# Side-chain replacements in a minibinder for a putative pterin-4-alpha-carbinolamine dehydratase

The target is a putative pterin-4-alpha-carbinolamine dehydratase.

Target sequence: MDRLDEEAITTRLADVPEWRREGDEIRRTVTAPDFRTAIAIVNDVAEQAENLNHHPDIDIRWRRLHLALSTHDAGGLTEMDFRLAARIDAIAADHGA

Starting binder: MPKITTERDGDRLTVTLKNIPPLTAYKISTALAEEVERSKKDPEDVHAKITMLPGGETEIIAE

Structure prediction before any mutation:
Amino acid sequence: MDRLDEEAITTRLADVPEWRREGDEIRRTVTAPDFRTAIAIVNDVAEQAENLNHHPDIDIRWRRLHLALSTHDAGGLTEMDFRLAARIDAIAADHGA
Amino acid sequence: MPKITTERDGDRLTVTLKNIPPLTAYKISTALAEEVERSKKDPEDVHAKITMLPGGETEIIAE
Repeated sequence: MDRLDEEAITTRLADVPEWRREGDEIRRTVTAPDFRTAIAIVNDVAEQAENLNHHPDIDIRWRRLHLALSTHDAGGLTEMDFRLAARIDAIAADHGA
Repeated sequence: MPKITTERDGDRLTVTLKNIPPLTAYKISTALAEEVERSKKDPEDVHAKITMLPGGETEIIAE
């Protein structure tokens, strides 16, 4: 999976407006209604990450989740980062987050 | 070779996973988050972070 150039990144960020670019990563905070729901979101995200063989960093702060995506092997962002970001957005919406 | 290393510094637990499937690493992280939540007086003190590292390594920090 090839590293995206700056124009491609800008275009793909428009598709995932809850995510922000920070250097070679994109990051989002997901706030769940409660801790149990935050854990359910993490479990669903883990299954999607397994399906794509692409895995986020996740920082669990009670009911807040700080997620970060990057493609280490490419040294930056790839299409896979944005594909997983979109799936995470759908998961969060499904849980009322 | 699968390897799990743990280090404790006060209330901070660091778990390093080598050659462990990522799905298992996420399960360990959520289990630690739940245990920390059970033990904390203030739920907002719950902190569990999983970081995917190069070379198939994973780091989990719980406190």

Every structure and every effect on binding described here is computed, not measured.

## E37F and T51F

The binder's Glu37, in its helix, rests against target Phe35, while its Thr51, in a strand, touches target Asp57. What happens if both become phenylalanine?

Predicted affinity is much lower, so the starting design remains the incumbent, the best so far. Phe37 reaches target Phe35, Ile60, Arg61 and Trp62, and Phe51 still meets Asp57. However, binder Val46 loses its backbone hydrogen bond with target Trp62, which suggests that the added bulk disturbs the fit nearby.

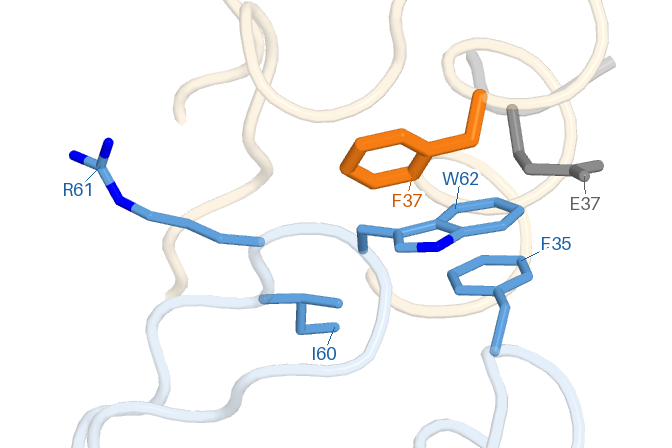
E37F beside target Phe35, Ile60, Arg61 and Trp62, with the old side chain gray, the new one orange and target residues blue. Each close-up shows one of several predicted models, with close polar atoms joined by dashes; only those that persist from model to model count as bonds in the text.

## E44M and H47W

Binder Glu44, in a loop, touches target Trp62, and binder His47, in the strand, hydrogen-bonds to target Asp59 and Arg61. How do more hydrophobic residues fare here?

The modelled interaction gets far weaker, and neither replacement is kept. Met44 still touches Trp62. Trp47 bonds to Asp59 but only leans on Arg61, so the missing hydrogen bond may be part of the cost.

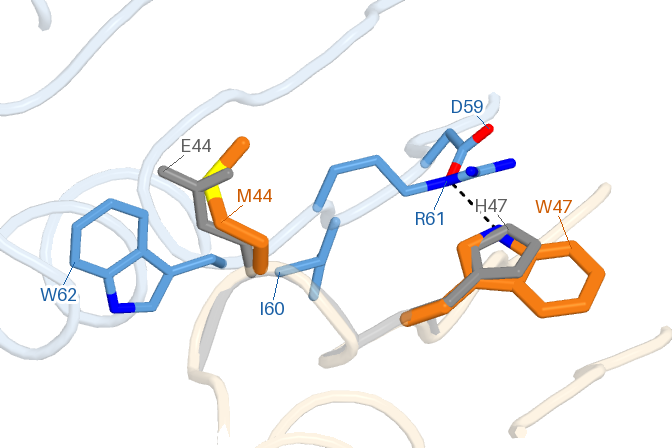
H47W and E44M with target Asp59, Ile60, Arg61 and Trp62.

## E34D and I50K

Glu34 in the binder's helix contacts target Phe35 and Ile39. Binder Ile50 meets target Ile58 through both its side chain and a backbone hydrogen bond. What follows from shortening the first and charging the second?

Predicted affinity falls steeply, and the incumbent stays. The binder cannot be placed reliably, so its new contacts are unknown. A lysine beside nonpolar Ile58 is a plausible cause, although E34D may contribute.

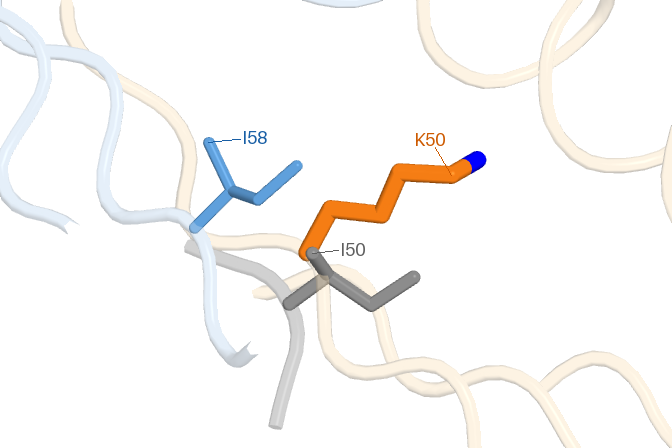
I50K next to target Ile58.

## Y26W and E44D

The binder's helical Tyr26 lies among target Ala46, His55, Pro56 and Ile58 and hydrogen-bonds to the Pro56 backbone. What does a larger ring do, together with a shorter acid in place of binder Glu44, next to target Trp62?

This design has much lower predicted affinity and is dropped. No dependable binding arrangement emerges. Tryptophan lacks tyrosine's hydroxyl and may fit the site poorly, but its effect cannot be separated from that of E44D.

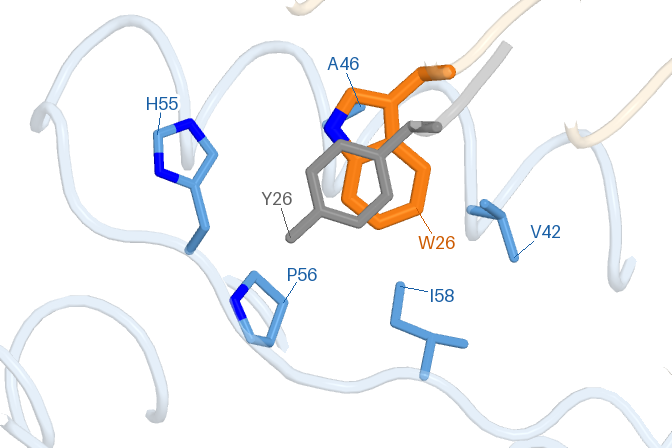
Y26W among target Val42, Ala46, His55, Pro56 and Ile58.

## P22A

Pro22, early in the binder's helix, touches target His55. How does alanine compare?

The modelled interaction gets weaker, so proline stays. Ala22 also touches His55, and the contacts do not explain the difference. Proline's rigid ring may help shape the start of the helix.

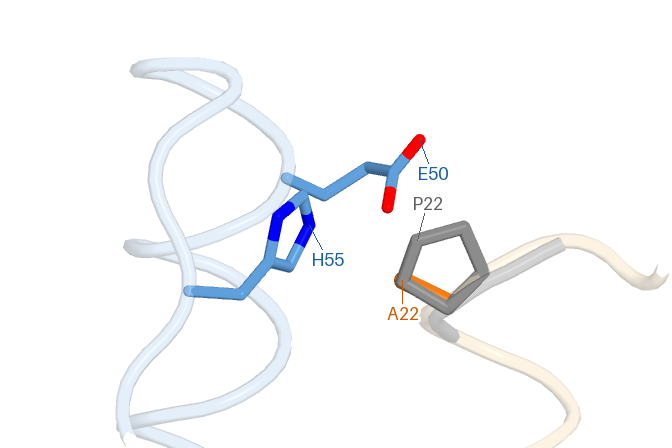
P22A near target Glu50 and His55.

## L23R and E44D

The binder's helical Leu23 sits against target Ala46, and its Glu44 against target Trp62. What results from arginine at the first position and aspartate at the second?

Predicted affinity is lower, and both are discarded. Arg23 contacts target Glu50, with a backbone hydrogen bond, while Asp44 gains a backbone hydrogen bond to target Arg61 and a salt bridge with target Arg64. These polar links compete with water and perhaps do not repay the lost packing on Ala46 and Trp62.

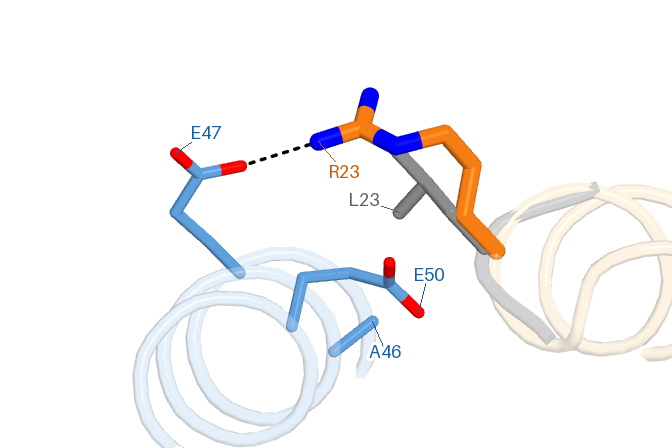
L23R with target Ala46, Glu47 and Glu50.

## T30V and V46T

Thr30 in the binder's helix touches target Ile39 and Val42. Val46 in its loop lies against target Trp62 and shares a backbone hydrogen bond with it. What if the two positions trade residue types?

The modelled interaction gets stronger, and this design becomes the incumbent. Both new residues keep the old contacts, though binder Ala33 no longer touches target Phe35. Exchanging a hydroxyl for a methyl probably suits the nonpolar Ile39 and Val42, but either replacement could account for the gain.

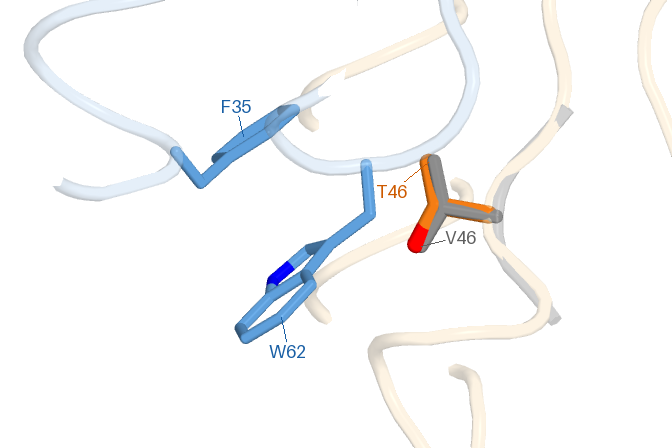
V46T beside target Phe35 and Trp62.

## Y26F

Binder Tyr26 still sets its ring against target Ala46, His55, Pro56 and Ile58 and bonds to the Pro56 backbone. What is the effect of removing only its hydroxyl?

Predicted affinity is far lower, and tyrosine is retained. With Phe26 the binder has no trustworthy placement on the target. Because nothing else changes, the hydroxyl's bond to Pro56 looks like an anchor for the interface.

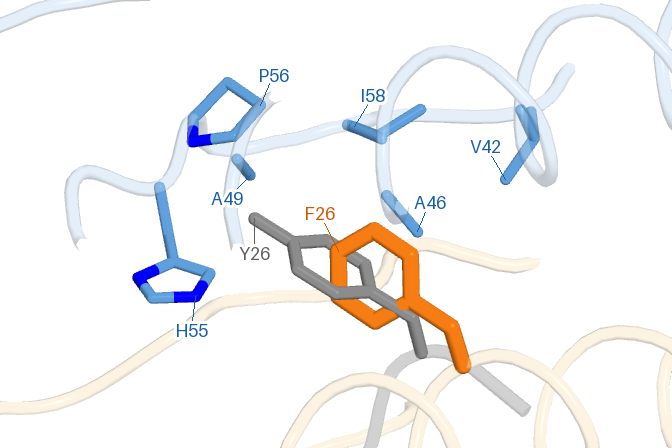
Y26F among target Val42, Ala46, Ala49, His55, Pro56 and Ile58.

## M52W

Met52 in the binder's strand touches target His55, and its backbone hydrogen-bonds to target Asp57 and His72. What does tryptophan do here?

Predicted affinity is essentially unchanged, so the incumbent stands. Trp52 keeps those contacts, packs against Asp57 and adds a hydrogen bond to the backbone of target Pro56. Why these additions bring no clear benefit is not evident from the contacts.

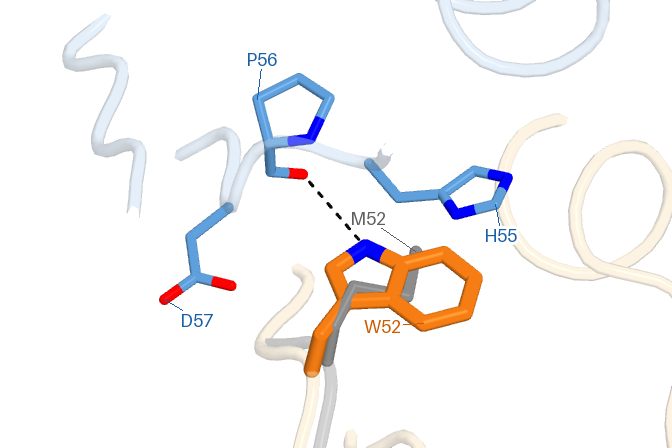
M52W with target His55, Pro56 and Asp57.

## E44F and M52Y

The side chains of binder Glu44 and Met52 meet target Trp62 and His55, respectively. How does the design respond to an aromatic ring at each?

The modelled interaction gets much weaker, and the pair is rejected. Both positions hold their contacts and Tyr52 adds target Pro56, but binder His47 loses its hydrogen bonds to target Asp59 and Arg61. Since position 52 accepts tryptophan, Phe44 may be the source of the disturbance, though it is not tested alone.

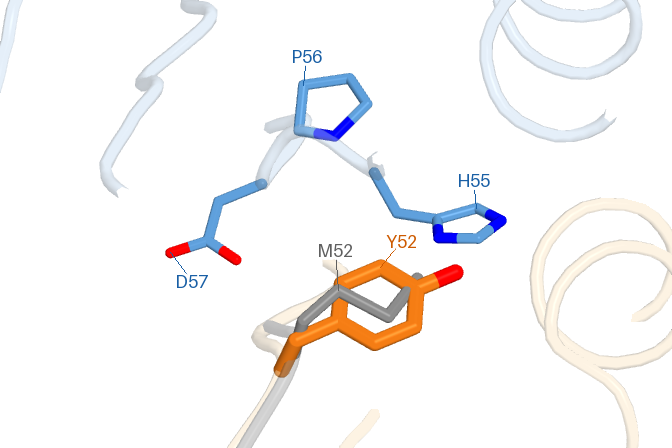
M52Y with target His55, Pro56 and Asp57.

## I50V

Binder Ile50 pairs its backbone with target Ile58 and also packs against that residue. What comes of trimming one carbon from its side chain?

The result is lower predicted affinity, so isoleucine remains. Val50 preserves the backbone bond but loses the packing, and binder Leu23 parts from target Ala46. This position appears to need a nonpolar side chain long enough to reach Ile58.

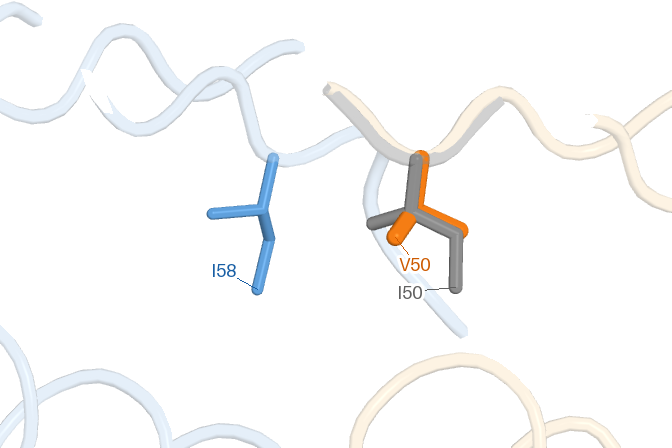
I50V next to target Ile58.

## V30A and E34K

In the incumbent's helix, Val30 touches target Ile39 and Val42, and Glu34 touches target Phe35. What happens with a smaller residue at the first and a reversed charge at the second?

The modelled interaction stays about as strong, and the incumbent is kept. Ala30 retains only Ile39, and Lys34 also meets Ile39. Binder Leu23 and Ala33 pick up target Glu47 and Phe35, respectively, which may offset what is lost.

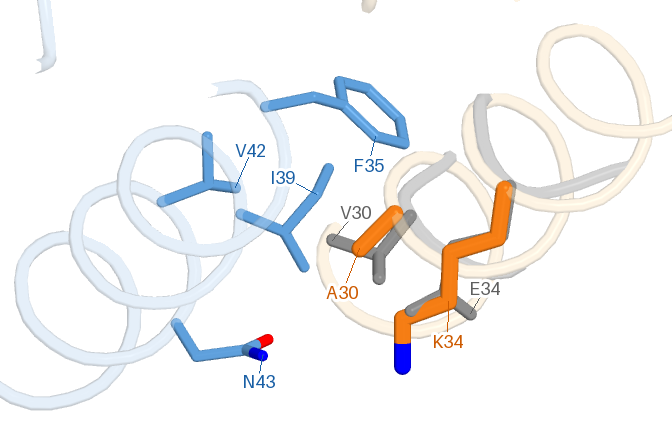
V30A and E34K with target Phe35, Ile39, Val42 and Asn43.

## V30K and E37K

Binder Val30 faces target Ile39 and Val42, and binder Glu37, two helical turns along, faces target Phe35. How does lysine at both positions compare?

Predicted affinity drops sharply, and neither is carried forward. Lys30 keeps its neighbors and hydrogen-bonds to target Asn43, while Lys37 adds target Trp62. Elsewhere, binder Leu23 leaves target Ala46 and binder Thr46 stops packing against Trp62. Placing a charge against nonpolar Ile39 and Val42 may cost more than the new bond returns.

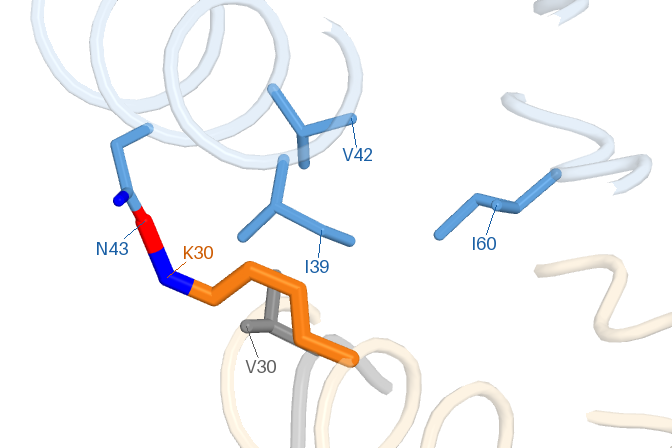
V30K among target Ile39, Val42, Asn43 and Ile60.

## A33I and H47V

The binder's helical Ala33 touches target Ile60, and its His47 hydrogen-bonds to target Asp59 and Arg61. What do branched nonpolar side chains do at these sites?

They make the modelled interaction far weaker and are set aside. Val47 touches Arg61 but cannot form histidine's bonds. Ile33 adds target Phe35, yet binder Val30 loses target Ile39 and Val42, and binder Tyr26 no longer packs against target Pro56. A displaced helix, the missing bonds or both could be responsible.

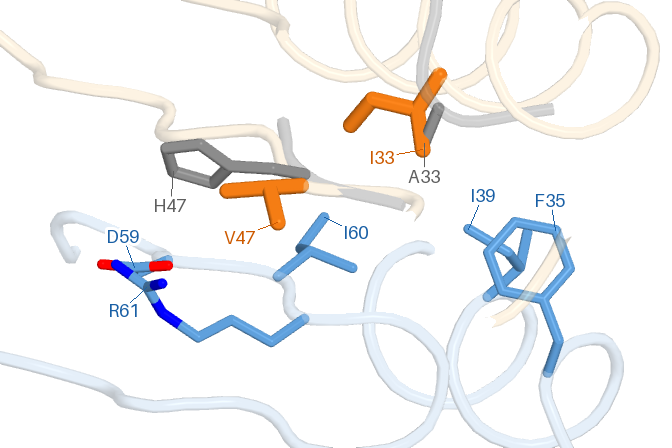
H47V and A33I with target Phe35, Ile39, Asp59, Ile60 and Arg61.

## T51S

Thr51 in the binder's strand lies against target Asp57. What changes without its methyl group?

Predicted affinity holds about level, and the incumbent keeps threonine. Ser51 only grazes Asp57, suggesting that this side-chain contact contributes little.

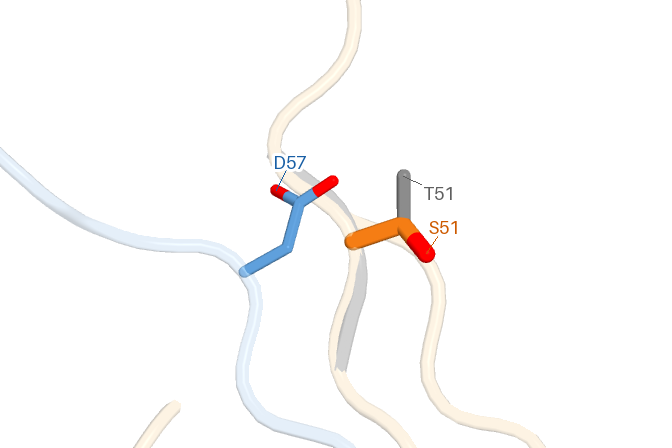
T51S beside target Asp57.

## Y26L and H47F

Binder Tyr26 hydrogen-bonds to the backbone of target Pro56, and binder His47 to target Asp59 and Arg61. How do leucine and phenylalanine serve in their places?

A large fall in predicted affinity leaves the incumbent in place. The binder's position is too uncertain for contacts to be read. Neither new side chain can hydrogen-bond, and Y26F suggests that losing the tyrosine hydroxyl could be enough by itself.

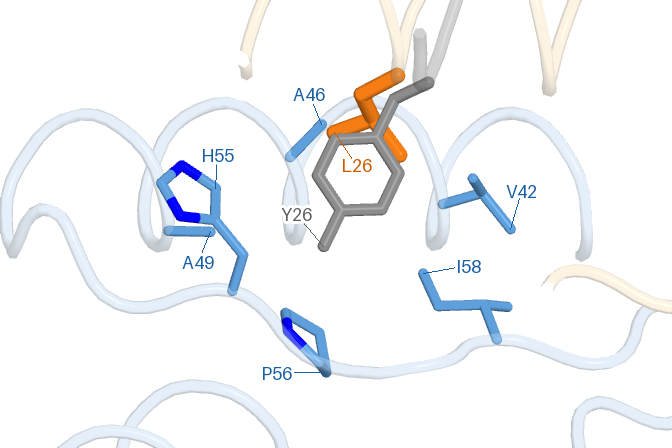
Y26L laid onto the incumbent's pose, with target Val42, Ala46, Ala49, His55, Pro56 and Ile58.

## S29F

Ser29 in the binder's helix makes only glancing contact with target Ile60. What does phenylalanine do in its place?

Predicted affinity is higher, making this design the new incumbent. Phe29 contacts target Val42, Ile58 and Ile60, spanning the target's helix and strand. Some packing disappears: binder Tyr26 on target Pro56, binder Val30 on target Val42, and binder Glu34 on target Phe35. Covering the hydrophobic patch with a ring probably outweighs those losses.

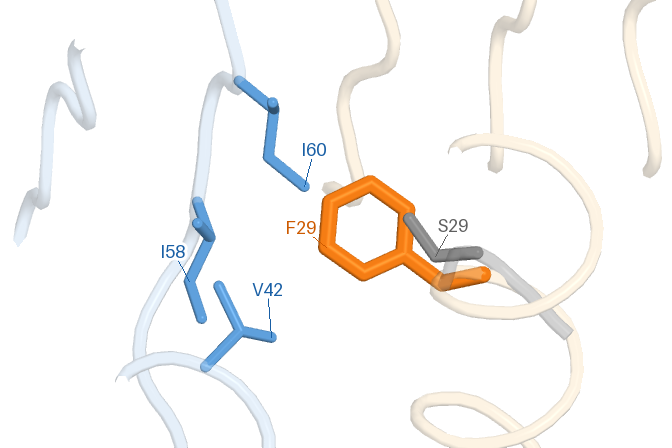
S29F with target Val42, Ile58 and Ile60.

## E44Q

Glu44 in the binder's loop still rests on target Trp62. What if its acid becomes a neutral amide?

The modelled interaction is much the same, so glutamate stays. Gln44 also rests on Trp62, implying that the negative charge matters little here.

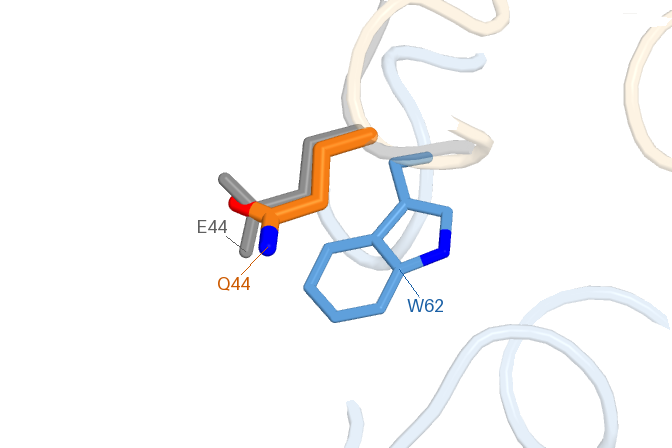
E44Q beside target Trp62.

## E37K and K49F

Binder Glu37 touches target Phe35, and Lys49 in the binder's strand touches target Asp59. What follows from lysine at the first and phenylalanine at the second?

There is no clear change in predicted affinity, and neither is adopted. Lys37 adds target Trp62, and Phe49 spreads across target Asp57, Ile58 and Asp59. The wider contact may be balanced by removing a positive charge near those acids. That E37K is tolerated here hints that V30K was its more costly partner earlier, although the surrounding sequence differs.

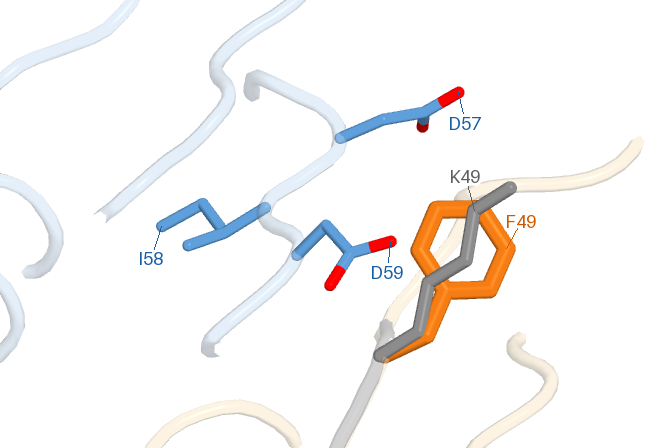
K49F with target Asp57, Ile58 and Asp59.

## T30V, V46T and S29F together

The best design overall carries these three replacements, and its predicted affinity is much higher than that of the starting binder. In its confidently modelled interface, the binder's strand pairs with the target's strand while its helix covers the adjoining nonpolar surface.

Final binder: MPKITTERDGDRLTVTLKNIPPLTAYKIFVALAEEVERSKKDPEDTHAKITMLPGGETEIIAE

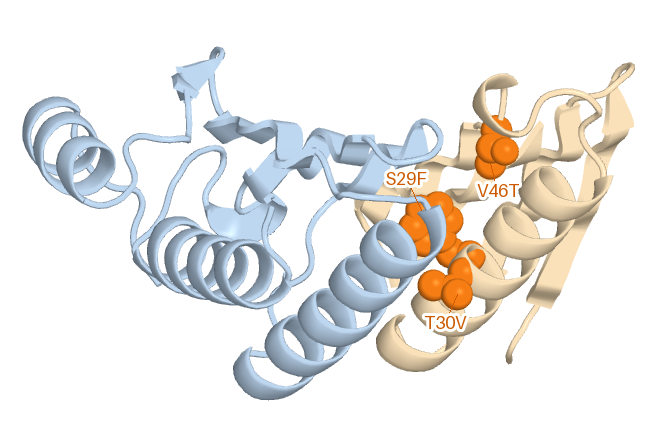
The whole final complex, with the target pale blue, the binder pale orange and the side chains changed by S29F, T30V and V46T as orange spheres.

## What this target wants from a binder

On the binder's helix, the predictions favor tyrosine at 26, with its hydroxyl bonded to the backbone of target Pro56, and phenylalanine at 29, over target Val42, Ile58 and Ile60. They prefer proline to alanine at 22, and support Val30 and the loop's Thr46 as a pair.

Along the loop and strand, they favor backbone bonds from binder positions 46, 48 and 50 to target Trp62, Ile60 and Ile58, with isoleucine at 50 for packing. Binder His47 seems worth keeping for its bonds to target Asp59 and Arg61, though it is only ever replaced alongside another residue. Glutamine at 44, serine at 51 and tryptophan at 52 are each tolerated.

The predictions argue against removing the binder's Tyr26 hydroxyl or shortening its Ile50. Less certainly, they disfavor charged residues at binder positions 23, 30 and 50, which face nonpolar parts of the target, and bulky replacements that add contacts at the expense of existing hydrogen bonds.